# Mutating a nanobody against glutathione S-transferase GstA

The binder covers a largely helical surface of glutathione S-transferase GstA from Enterobacteriaceae, where aromatic and aliphatic side chains lie among lysines, arginines and glutamates. The target sequence used here may represent only one domain of the protein.

Target: MRSWRRKLQYIDESLQDKQWLNGHRFTIADGYLFTVLRWAYAVKLNMEGYRHIEAWMKHIAARPSVAAALEAEGLK

Starting nanobody (VHH): DVQLVESGGGLVQPGGSLRLSCAASGRTDSIYVMGWFRQAPGKEREFIGAINWLLRIIYYAVSEKGRFTISRDNSKNTLYLQMNSLRPEDTAVYYCAASDRLFIPERAEDYDYWGQGTLVTVSS

Modelled complex:
């Protein structure tokens, strides 16, 4: 719990004022982190209070390739 | 602004089924969470469950016993609640609610948009 929260806080702070992890473009690192964070949310880990992660996840999920992958996976 | 309109409520005998619908209209392009609450006479609104359609994740309240199923028709912007094996204790006004947050809230005060409700009465 404490370790996971620290990791989320670090990620959230690093995403301030960024659309992508590297700040410039979507990469496979964004896709991987999105998948991990979506899984964490699906198993009900507390994701509240990380507003930059929330905004970033919205951007990632809106990409046509990601949206298509999520649709193909179905409702979890 | 977002408008939610519930339909499908009515009188049903114990053991019966009903399917409720919630049509969403207006500025829905940033609405990611839609869900169902109910309010029995003299009680507070009770969370039933919700879907996050952006992340494709569904939550049911911990107290949910598996008789209710939530689904969404993306092409019609409509949320459904299928209720099976209905009991008199399920008698309540059922409300559709929506939120622009990414993560599903369970408290009624965390939902921004509400329908007017549809009455379900389960009685012999």
């Amino acid at each position: 719990m404490r370790s996971w929260r620290r990791k989320l806080q670090y990620i959230d702070e690093s995403l301030q004022d960024k659309q992508w992890l590297n700040g410039h473009r979507f990469t496979i690192a964004d896709g991987y982190l999105f998948t991990v964070l979506r899984w964490a949310y699906a198993v009900k880990l507390n994701m509240e209070g990380y507003r930059h992660i929330e905004a970033w996840m919205k951007h990632i999920a809106a990409r046509p390739s990601v949206a298509a992958a999520l649709e193909a996976e179905g409702l979890k | 602004d977002v408008q939610l309109v519930e339909s499908g409520g009515g009188l049903v005998q114990p053991g019966g089924s009903l399917r409720l619908s919630c049509a969403a209209s207006g500025r829905t392009d940033s609405i990611y969470v839609m869900g169902w609450f109910r309010q029995a006479p003299g009680k507070e609104r009770e969370f039933i469950g919700a879907i996050n359609w952006l992340l494709r994740i569904i939550y049911y309240a911990v107290s949910e016993k598996g008789r209710f199923t939530i689904s969404r028709d993306n092409s019609k912007n409509t949320l459904y609640l299928q209720m099976n094996s209905l009991r008199p204790e399920d008698t309540a006004v059922y409300y559709c609610a929506a939120s622009d947050r990414l993560f599903i809230p369970e408290r009624a005060e965390d939902y921004d948009y509400w329908g007017q409700g549809t009455l379900v009465t389960v009685s012999s």

All structures are computer models, and every effect on binding is predicted from them rather than measured. Numbering is sequential along each chain and follows no antibody scheme. Mutated residues always belong to the binder.

At the start, the binder's CDR2 loop lies across target F34, R38, Y41, A42 and K44 and reaches L70, E71 and L75. CDR3 meets target Y41, M47, E54, M57 and K58, while CDR1 touches K58. Each design is made from, and compared with, the current lead, meaning the best design so far.

## Design 1: Y59→N/L102→I

The Y59→N/L102→I substitutions are predicted to be neutral with respect to affinity. In CDR2, Y59 rests against target K44, and asparagine replaces that packing with a hydrogen bond. In CDR3, I102 still sits against target E54, M57 and K58 but lacks leucine's backbone hydrogen bond to E54. The changes may each be minor, or they may cancel. The starting nanobody remains the current lead.

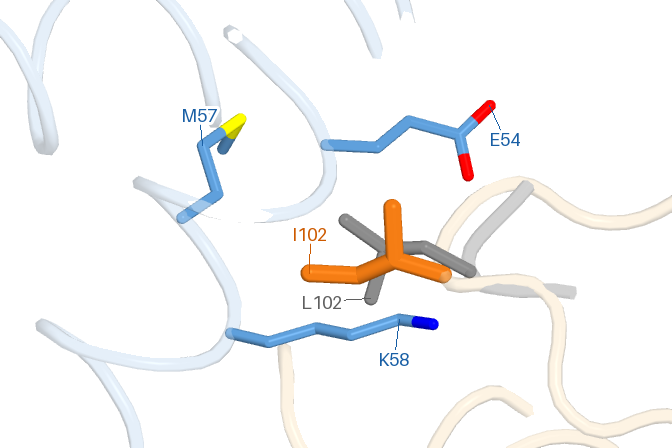
L102→I beside target E54, M57 and K58, with the old side chain gray, the new one orange and target residues blue. Here and below, any dashes link polar atoms that lie close in one sampled model; the discussion ignores those that don't recur across predictions.

## Design 2: R101→H

One would expect the R101→H variant to bind about as tightly as the current lead. R101 in CDR3 forms a salt bridge with target E54 but also lies near the positive target R51. Histidine makes no lasting contact, so an attraction and a repulsion may disappear together. Elsewhere, a backbone hydrogen bond forms between binder R56 and target R38, and the one between binder L102 and target E54 breaks. The mutation is not kept.

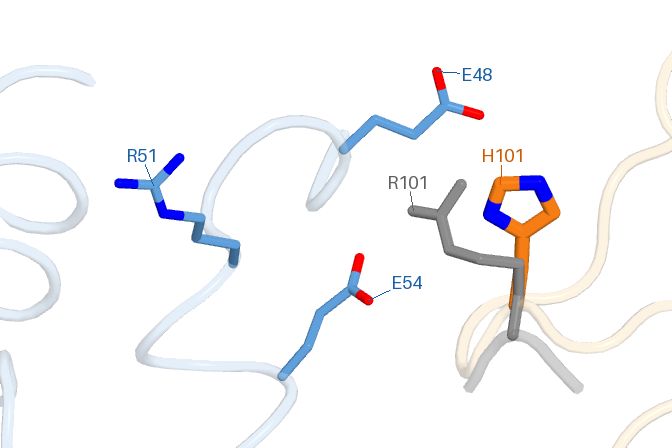
R101→H with target E48, R51 and E54.

## Design 3: L55→N/R101→S

As for L55→N/R101→S, the modelled binder ends up binding far worse. In the current lead, L55 of CDR2 nestles against target F34, Y41 and M57 and makes a backbone hydrogen bond to R38. The variant cannot be placed reliably, so its contacts are unknown. Since position 101 tolerates histidine, the likelier cause is a polar amide facing that hydrophobic patch, though serine may contribute. Both mutations are dropped.

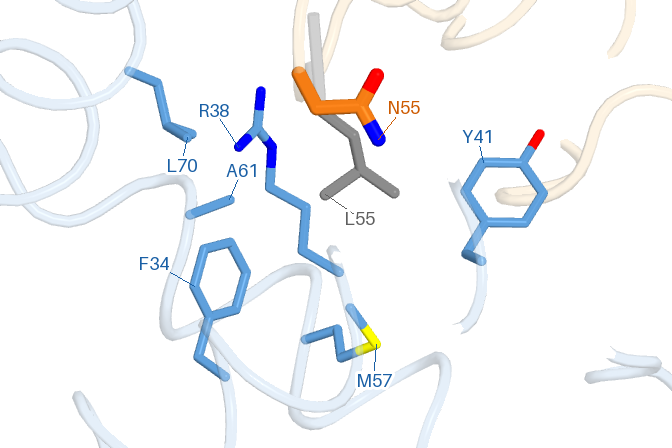
L55→N laid onto the earlier pose, among target F34, R38, Y41 and M57.

## Design 4: Y32→S/Y59→L

The predicted consequence of Y32→S/Y59→L is strengthened binding. Y32 in CDR1 leans on target K58, which the short serine only grazes. L59 takes over tyrosine's contact with target K44, and binder L54 loses touch with target A61. Leucine may suit the hydrocarbon stem of lysine, but the contacts do not explain the gain or show which mutation supplies it. This design becomes the current lead.

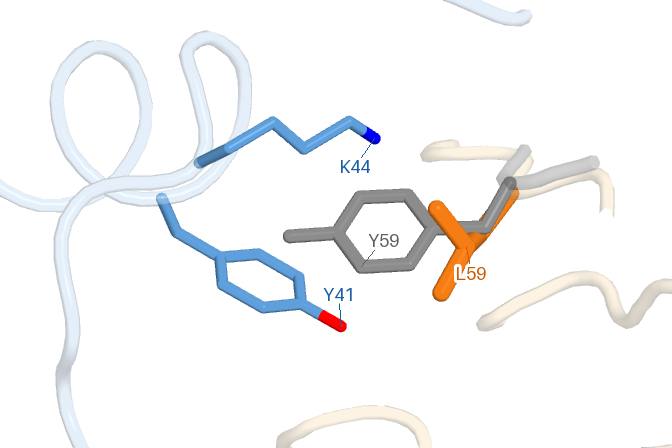
Y59→L next to target Y41 and K44.

## Design 5: R56→H/L102→I

Predicted affinity for the R56→H/L102→I variant goes down. R56 in CDR2 stretches along target L70, E71 and L75, with a backbone-to-backbone hydrogen bond to K76. The shorter histidine retains only L70 and E71. I102 loses target M57 and the hydrogen bond to E54. Binder L54 also leaves target K58, and binder R101 loses a salt bridge to target E48. Because L102→I appears in an earlier neutral pair, suspicion falls more on histidine. Neither is kept.

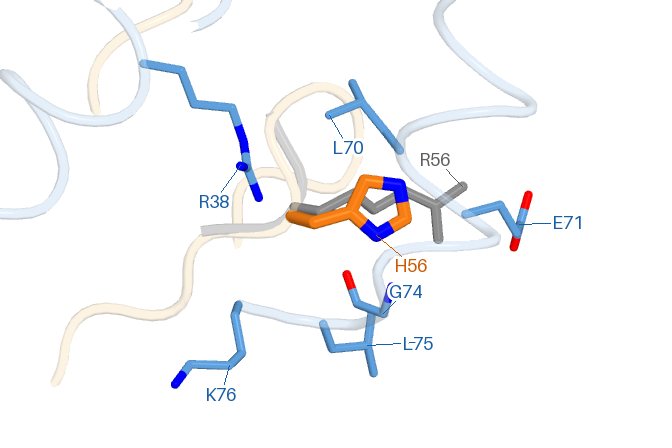
R56→H with target L70, E71, L75 and K76.

## Design 6: L54→I/L102→Q

The L54→I/L102→Q substitutions sharply reduce predicted affinity. In the current lead, L54 of CDR2 touches target K58, and L102 lies against target E54, M57 and K58. No trustworthy arrangement emerges for the variant. Glutamine's polar tip may be a poor match for methionine and the aliphatic stems around it, while isoleucine's branch near the backbone could disturb CDR2. The two effects cannot be separated, and the current lead stands.

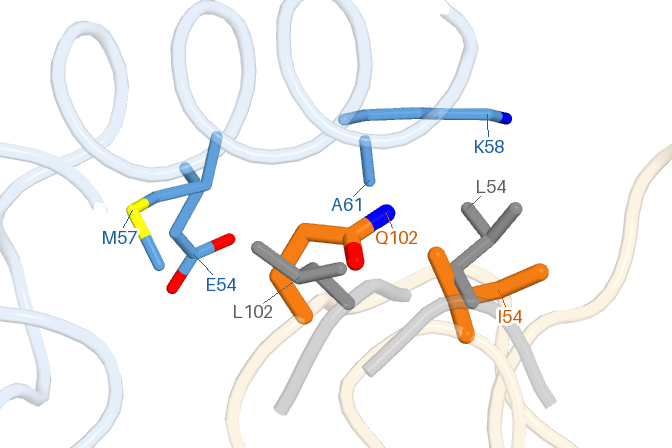
L54→I and L102→Q near target E54, M57, K58 and A61.

## Design 7: I51→V/L59→F

One would expect the I51→V/L59→F variant to hold the target about as tightly as the current lead does. Valine, one carbon smaller, nearly gives up the contact between I51 in CDR2 and target L75. Phenylalanine at 59 keeps target K44 and also reaches Y41. Packing lost at one position may be repaid at the other. Neither mutation is carried forward.

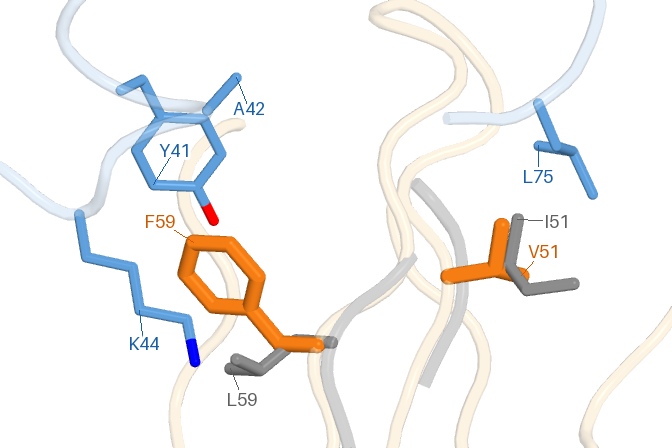
I51→V and L59→F with target Y41, A42, K44 and L75.

## Design 8: D100→Y

With D100→Y, the binder is predicted to end up binding about as well as before. This CDR3 position makes a backbone hydrogen bond to target K58 with either residue. That bond needs no particular side chain, which probably explains why a small acid and a large aromatic are interchangeable here. D100 stays.

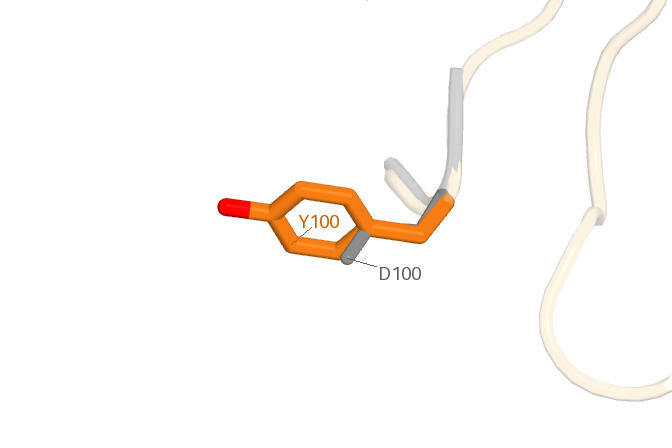
D100→Y, with no target residue close enough to be drawn.

## Design 9: R56→H/I57→D

The computed consequence of R56→H/I57→D is weakened binding. Histidine keeps target L70 and E71 and adds G74, but again loses L75 and the K76 hydrogen bond. I57 in CDR2 covers target Y41 and A42, whereas aspartate hardly reaches Y41. Binder L55 also loses its hold on target R38 and Y41. A carboxylate is costly to strip of water and seems ill suited to this nonpolar spot, though both mutations may contribute. Both are discarded.

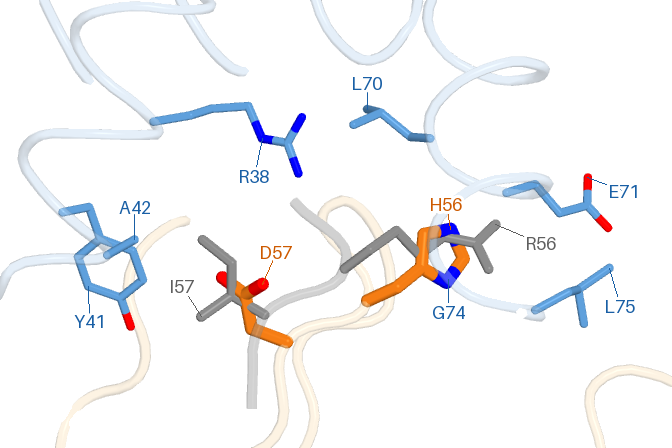
R56→H and I57→D among target R38, Y41, A42, L70, E71 and L75.

## Design 10: I104→P

Predicted affinity for the I104→P variant goes up. I104 in CDR3 makes a backbone hydrogen bond to target Y41, while proline has no stable target contact in this model. The gains appear in CDR2, where binder N52 and L59 now meet target Y41 and binder I57 meets target R38. Binder R101 loses its salt bridge to target E48. Proline restricts the backbone and may shape CDR3 so that the neighbouring loop seats more closely. This design becomes the current lead.

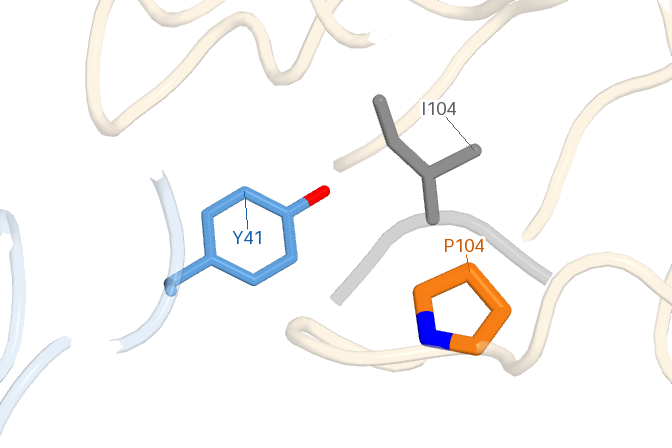
I104→P beside target Y41.

## Design 11: W53→L/P105→T

The W53→L/P105→T substitutions enhance predicted affinity. Neither residue at CDR2 position 53 makes a persistent target contact. In CDR3, P105 touches target E48, whereas threonine lies against target Y41 and K44. Binder R101 switches its salt bridge from target E54 to E48, binder F103 trades target Y41 for E48, and binder R56 exchanges its backbone hydrogen bond to target K76 for one to R38. Removing this proline may let CDR3 resettle, but an indirect effect of L53 is also possible. Both mutations enter the current lead.

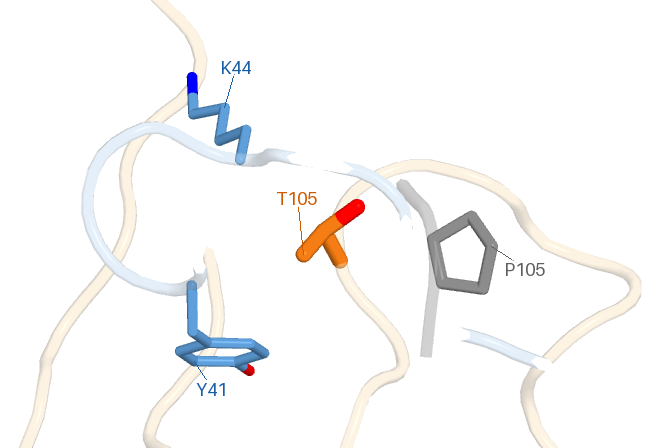
P105→T near target Y41 and K44, with the old binder laid onto the new pose.

## Design 12: V33→Y/L59→W

One would expect the V33→Y/L59→W variant to bind far more weakly than the current lead. Position 33 in CDR1 only brushes target Y41 with either residue. L59 by now contacts target Y41, A42 and K44, and tryptophan loses A42. Binder L54 parts from target K58 and binder R56 loses its hydrogen bond to target R38, while CDR3 contacts shift. The two larger rings may crowd the loops, although these changes hardly account for so large a drop. Neither is kept.

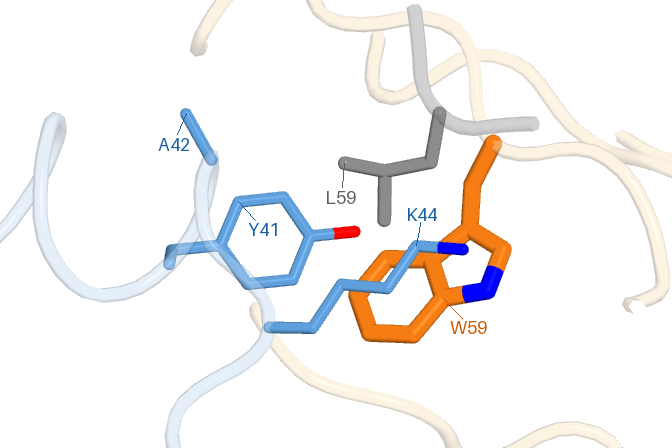
L59→W with target Y41, A42 and K44.

## Design 13: I57→L/L59→I

As for I57→L/L59→I, the modelled binder ends up binding worse. Both positions keep their target partners: R38, Y41 and A42 for 57, and Y41, A42 and K44 for 59. However, binder N52 loses a hydrogen bond to target Y41, and binder F103 moves from target E48 and I53 to Y41. Since only branching changes, side-chain shape appears to matter beyond hydrophobicity. The current lead is unchanged.

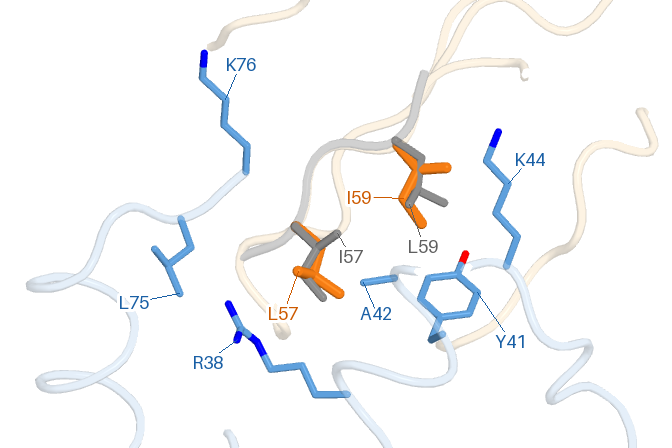
I57→L and L59→I against target R38, Y41, A42 and K44.

## Design 14: S32→R

The predicted consequence of S32→R is greatly weakened binding. Serine makes only glancing contact with target K58, and the arginine variant has no dependable placement on the target. A long, positive side chain near that lysine plausibly causes repulsion. Size alone is a weaker explanation, because the starting nanobody accommodates tyrosine here. S32 stays.

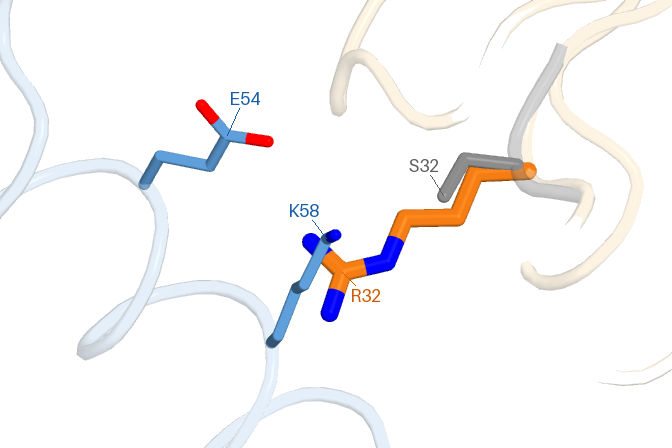
S32→R laid onto the earlier pose, near target E54 and K58.

## Design 15: P104→A

Predicted affinity for the P104→A variant stays about the same. In the current lead, position 104 once again makes a backbone hydrogen bond to target Y41, and alanine preserves it. Binder F103 and D110 lose contact with target E48 at no evident cost. This result qualifies the rigidity explanation for I104→P, as shedding isoleucine's bulk may matter more than gaining proline's ring. P104 is retained.

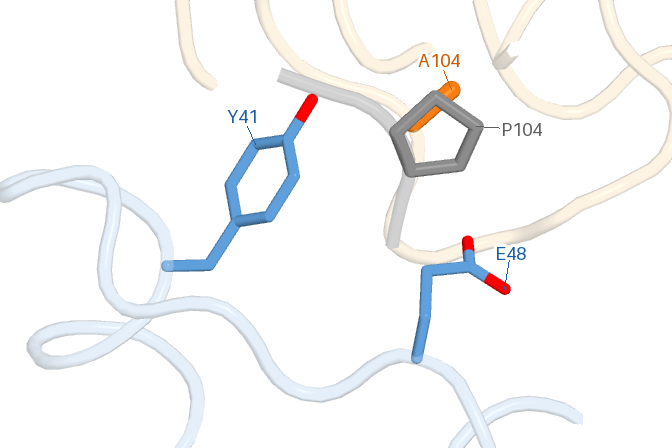
P104→A with target Y41 and E48.

## Design 16: I51→N/I57→R

The I51→N/I57→R substitutions greatly reduce computed affinity. Asparagine gives up isoleucine's contact with target L75. R57 still lies against target R38, Y41 and A42, but brings its positive charge close to that of R38. Binder P104 loses its hydrogen bond to target Y41, and binder F103 exchanges target E48 and I53 for Y41. Repulsion and lost hydrophobic packing could both contribute. Neither mutation is carried forward.

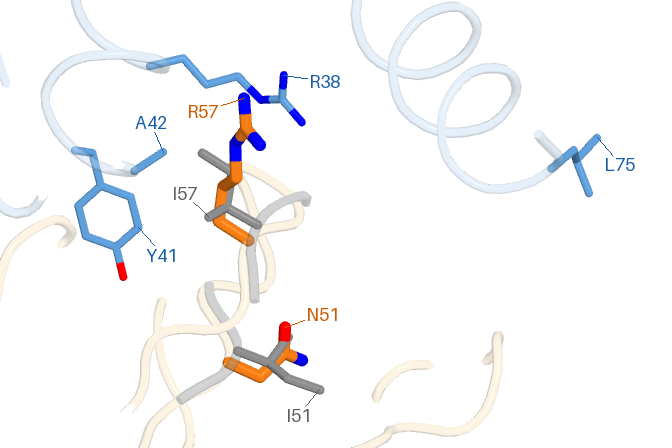
I51→N and I57→R with target R38, Y41, A42 and L75.

## Design 17: L55→Q/P104→Y

Compared with the current lead, the L55→Q/P104→Y variant would be expected to bind much more weakly. Its position on the target is too uncertain to assign contacts. As in design 3, an amide replaces the leucine facing target F34, Y41 and M57, which suggests that this patch needs a nonpolar partner. Tyrosine at 104 may also be too bulky beside target Y41. Both are dropped.

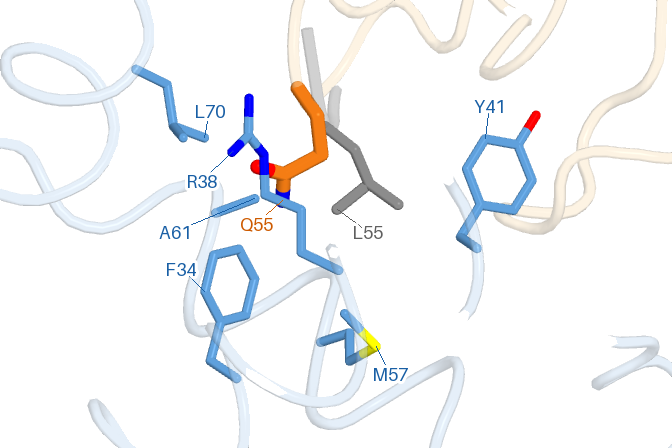
L55→Q laid onto the earlier pose, among target F34, R38, Y41 and M57.

## Design 18: F103→L

With F103→L, the binder ends up with about the same predicted binding as before. F103 in CDR3 spans target M47, E48, I53, E54 and M57. Leucine keeps only M47 and E54 of these but picks up target Y41, while binder L54 slips off target K58. A smaller hydrophobic side chain apparently serves, so the aromatic ring seems dispensable. The current lead keeps F103.

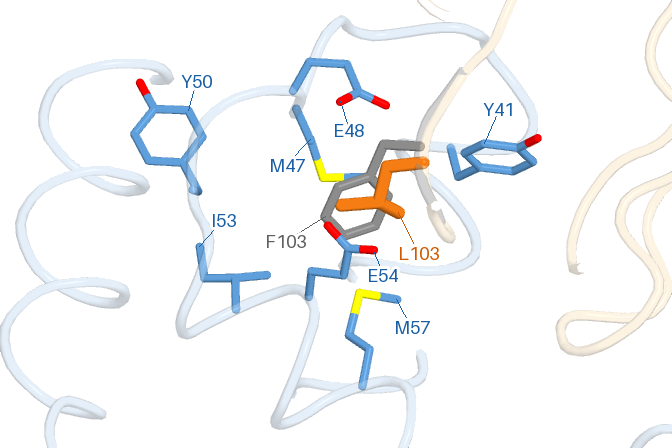
F103→L among target Y41, M47, E48, I53, E54 and M57.

## Design 19: R56→G/L102→Y

The modelled consequence of R56→G/L102→Y is severely weakened binding, and no credible pose is found. Glycine removes a side chain that runs along target L70, E71 and L75 and now forms a salt bridge with E71. It may also loosen CDR2. Tyrosine may not fit where L102 meets target E54, M57 and K58. Either change could be responsible, and neither is kept.

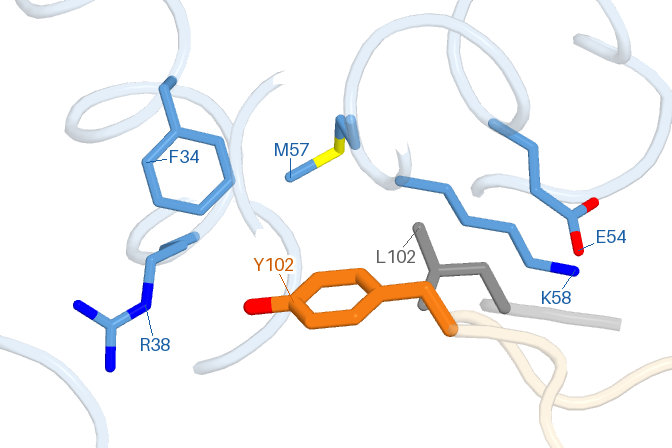
L102→Y with target F34, R38, E54, M57 and K58.

## The final design: Y32→S/W53→L/Y59→L/I104→P/P105→T

The best design overall is design 11, which also carries the mutations of designs 4 and 10. It is predicted to bind far better than the starting nanobody, with moderate confidence in the modelled interface.

Final nanobody: DVQLVESGGGLVQPGGSLRLSCAASGRTDSISVMGWFRQAPGKEREFIGAINLLLRIILYAVSEKGRFTISRDNSKNTLYLQMNSLRPEDTAVYYCAASDRLFPTERAEDYDYWGQGTLVTVSS

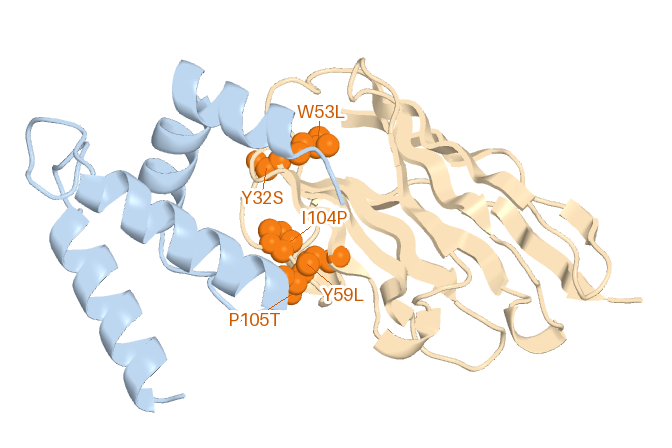
The whole final complex, with the target pale blue, the binder pale orange and side chains that differ from the start as orange spheres.

## What this target wants from a binder

The predictions favor a hydrophobic core around target Y41 and M57, supplied by binder L55, I57, L102 and F103. Leucine is the safest choice at 55 and 102, isoleucine at 57, and either phenylalanine or leucine at 103. At the edges, they favor arginine at 56, reaching target E71 and L75, and leucine at 59, lying against target K44, where phenylalanine also appears tolerable. Most of these preferences are inferred from paired mutations.

Around that core, the models favor a compact proline or alanine at 104, serine at 32 together with L59, and threonine at 105 together with L53. The charges at 100 and 101 each appear replaceable.

The predictions argue against polar or charged residues at 55, 57 and 102, against shortening R56, and against adding large rings at 33 and 59 together. They also disfavor arginine at 32 or 57, close to target K58 and R38 respectively. Even swapping the isoleucine and leucine at 57 and 59 lowers predicted affinity, so this surface appears to select for side-chain shape as well as nonpolar character.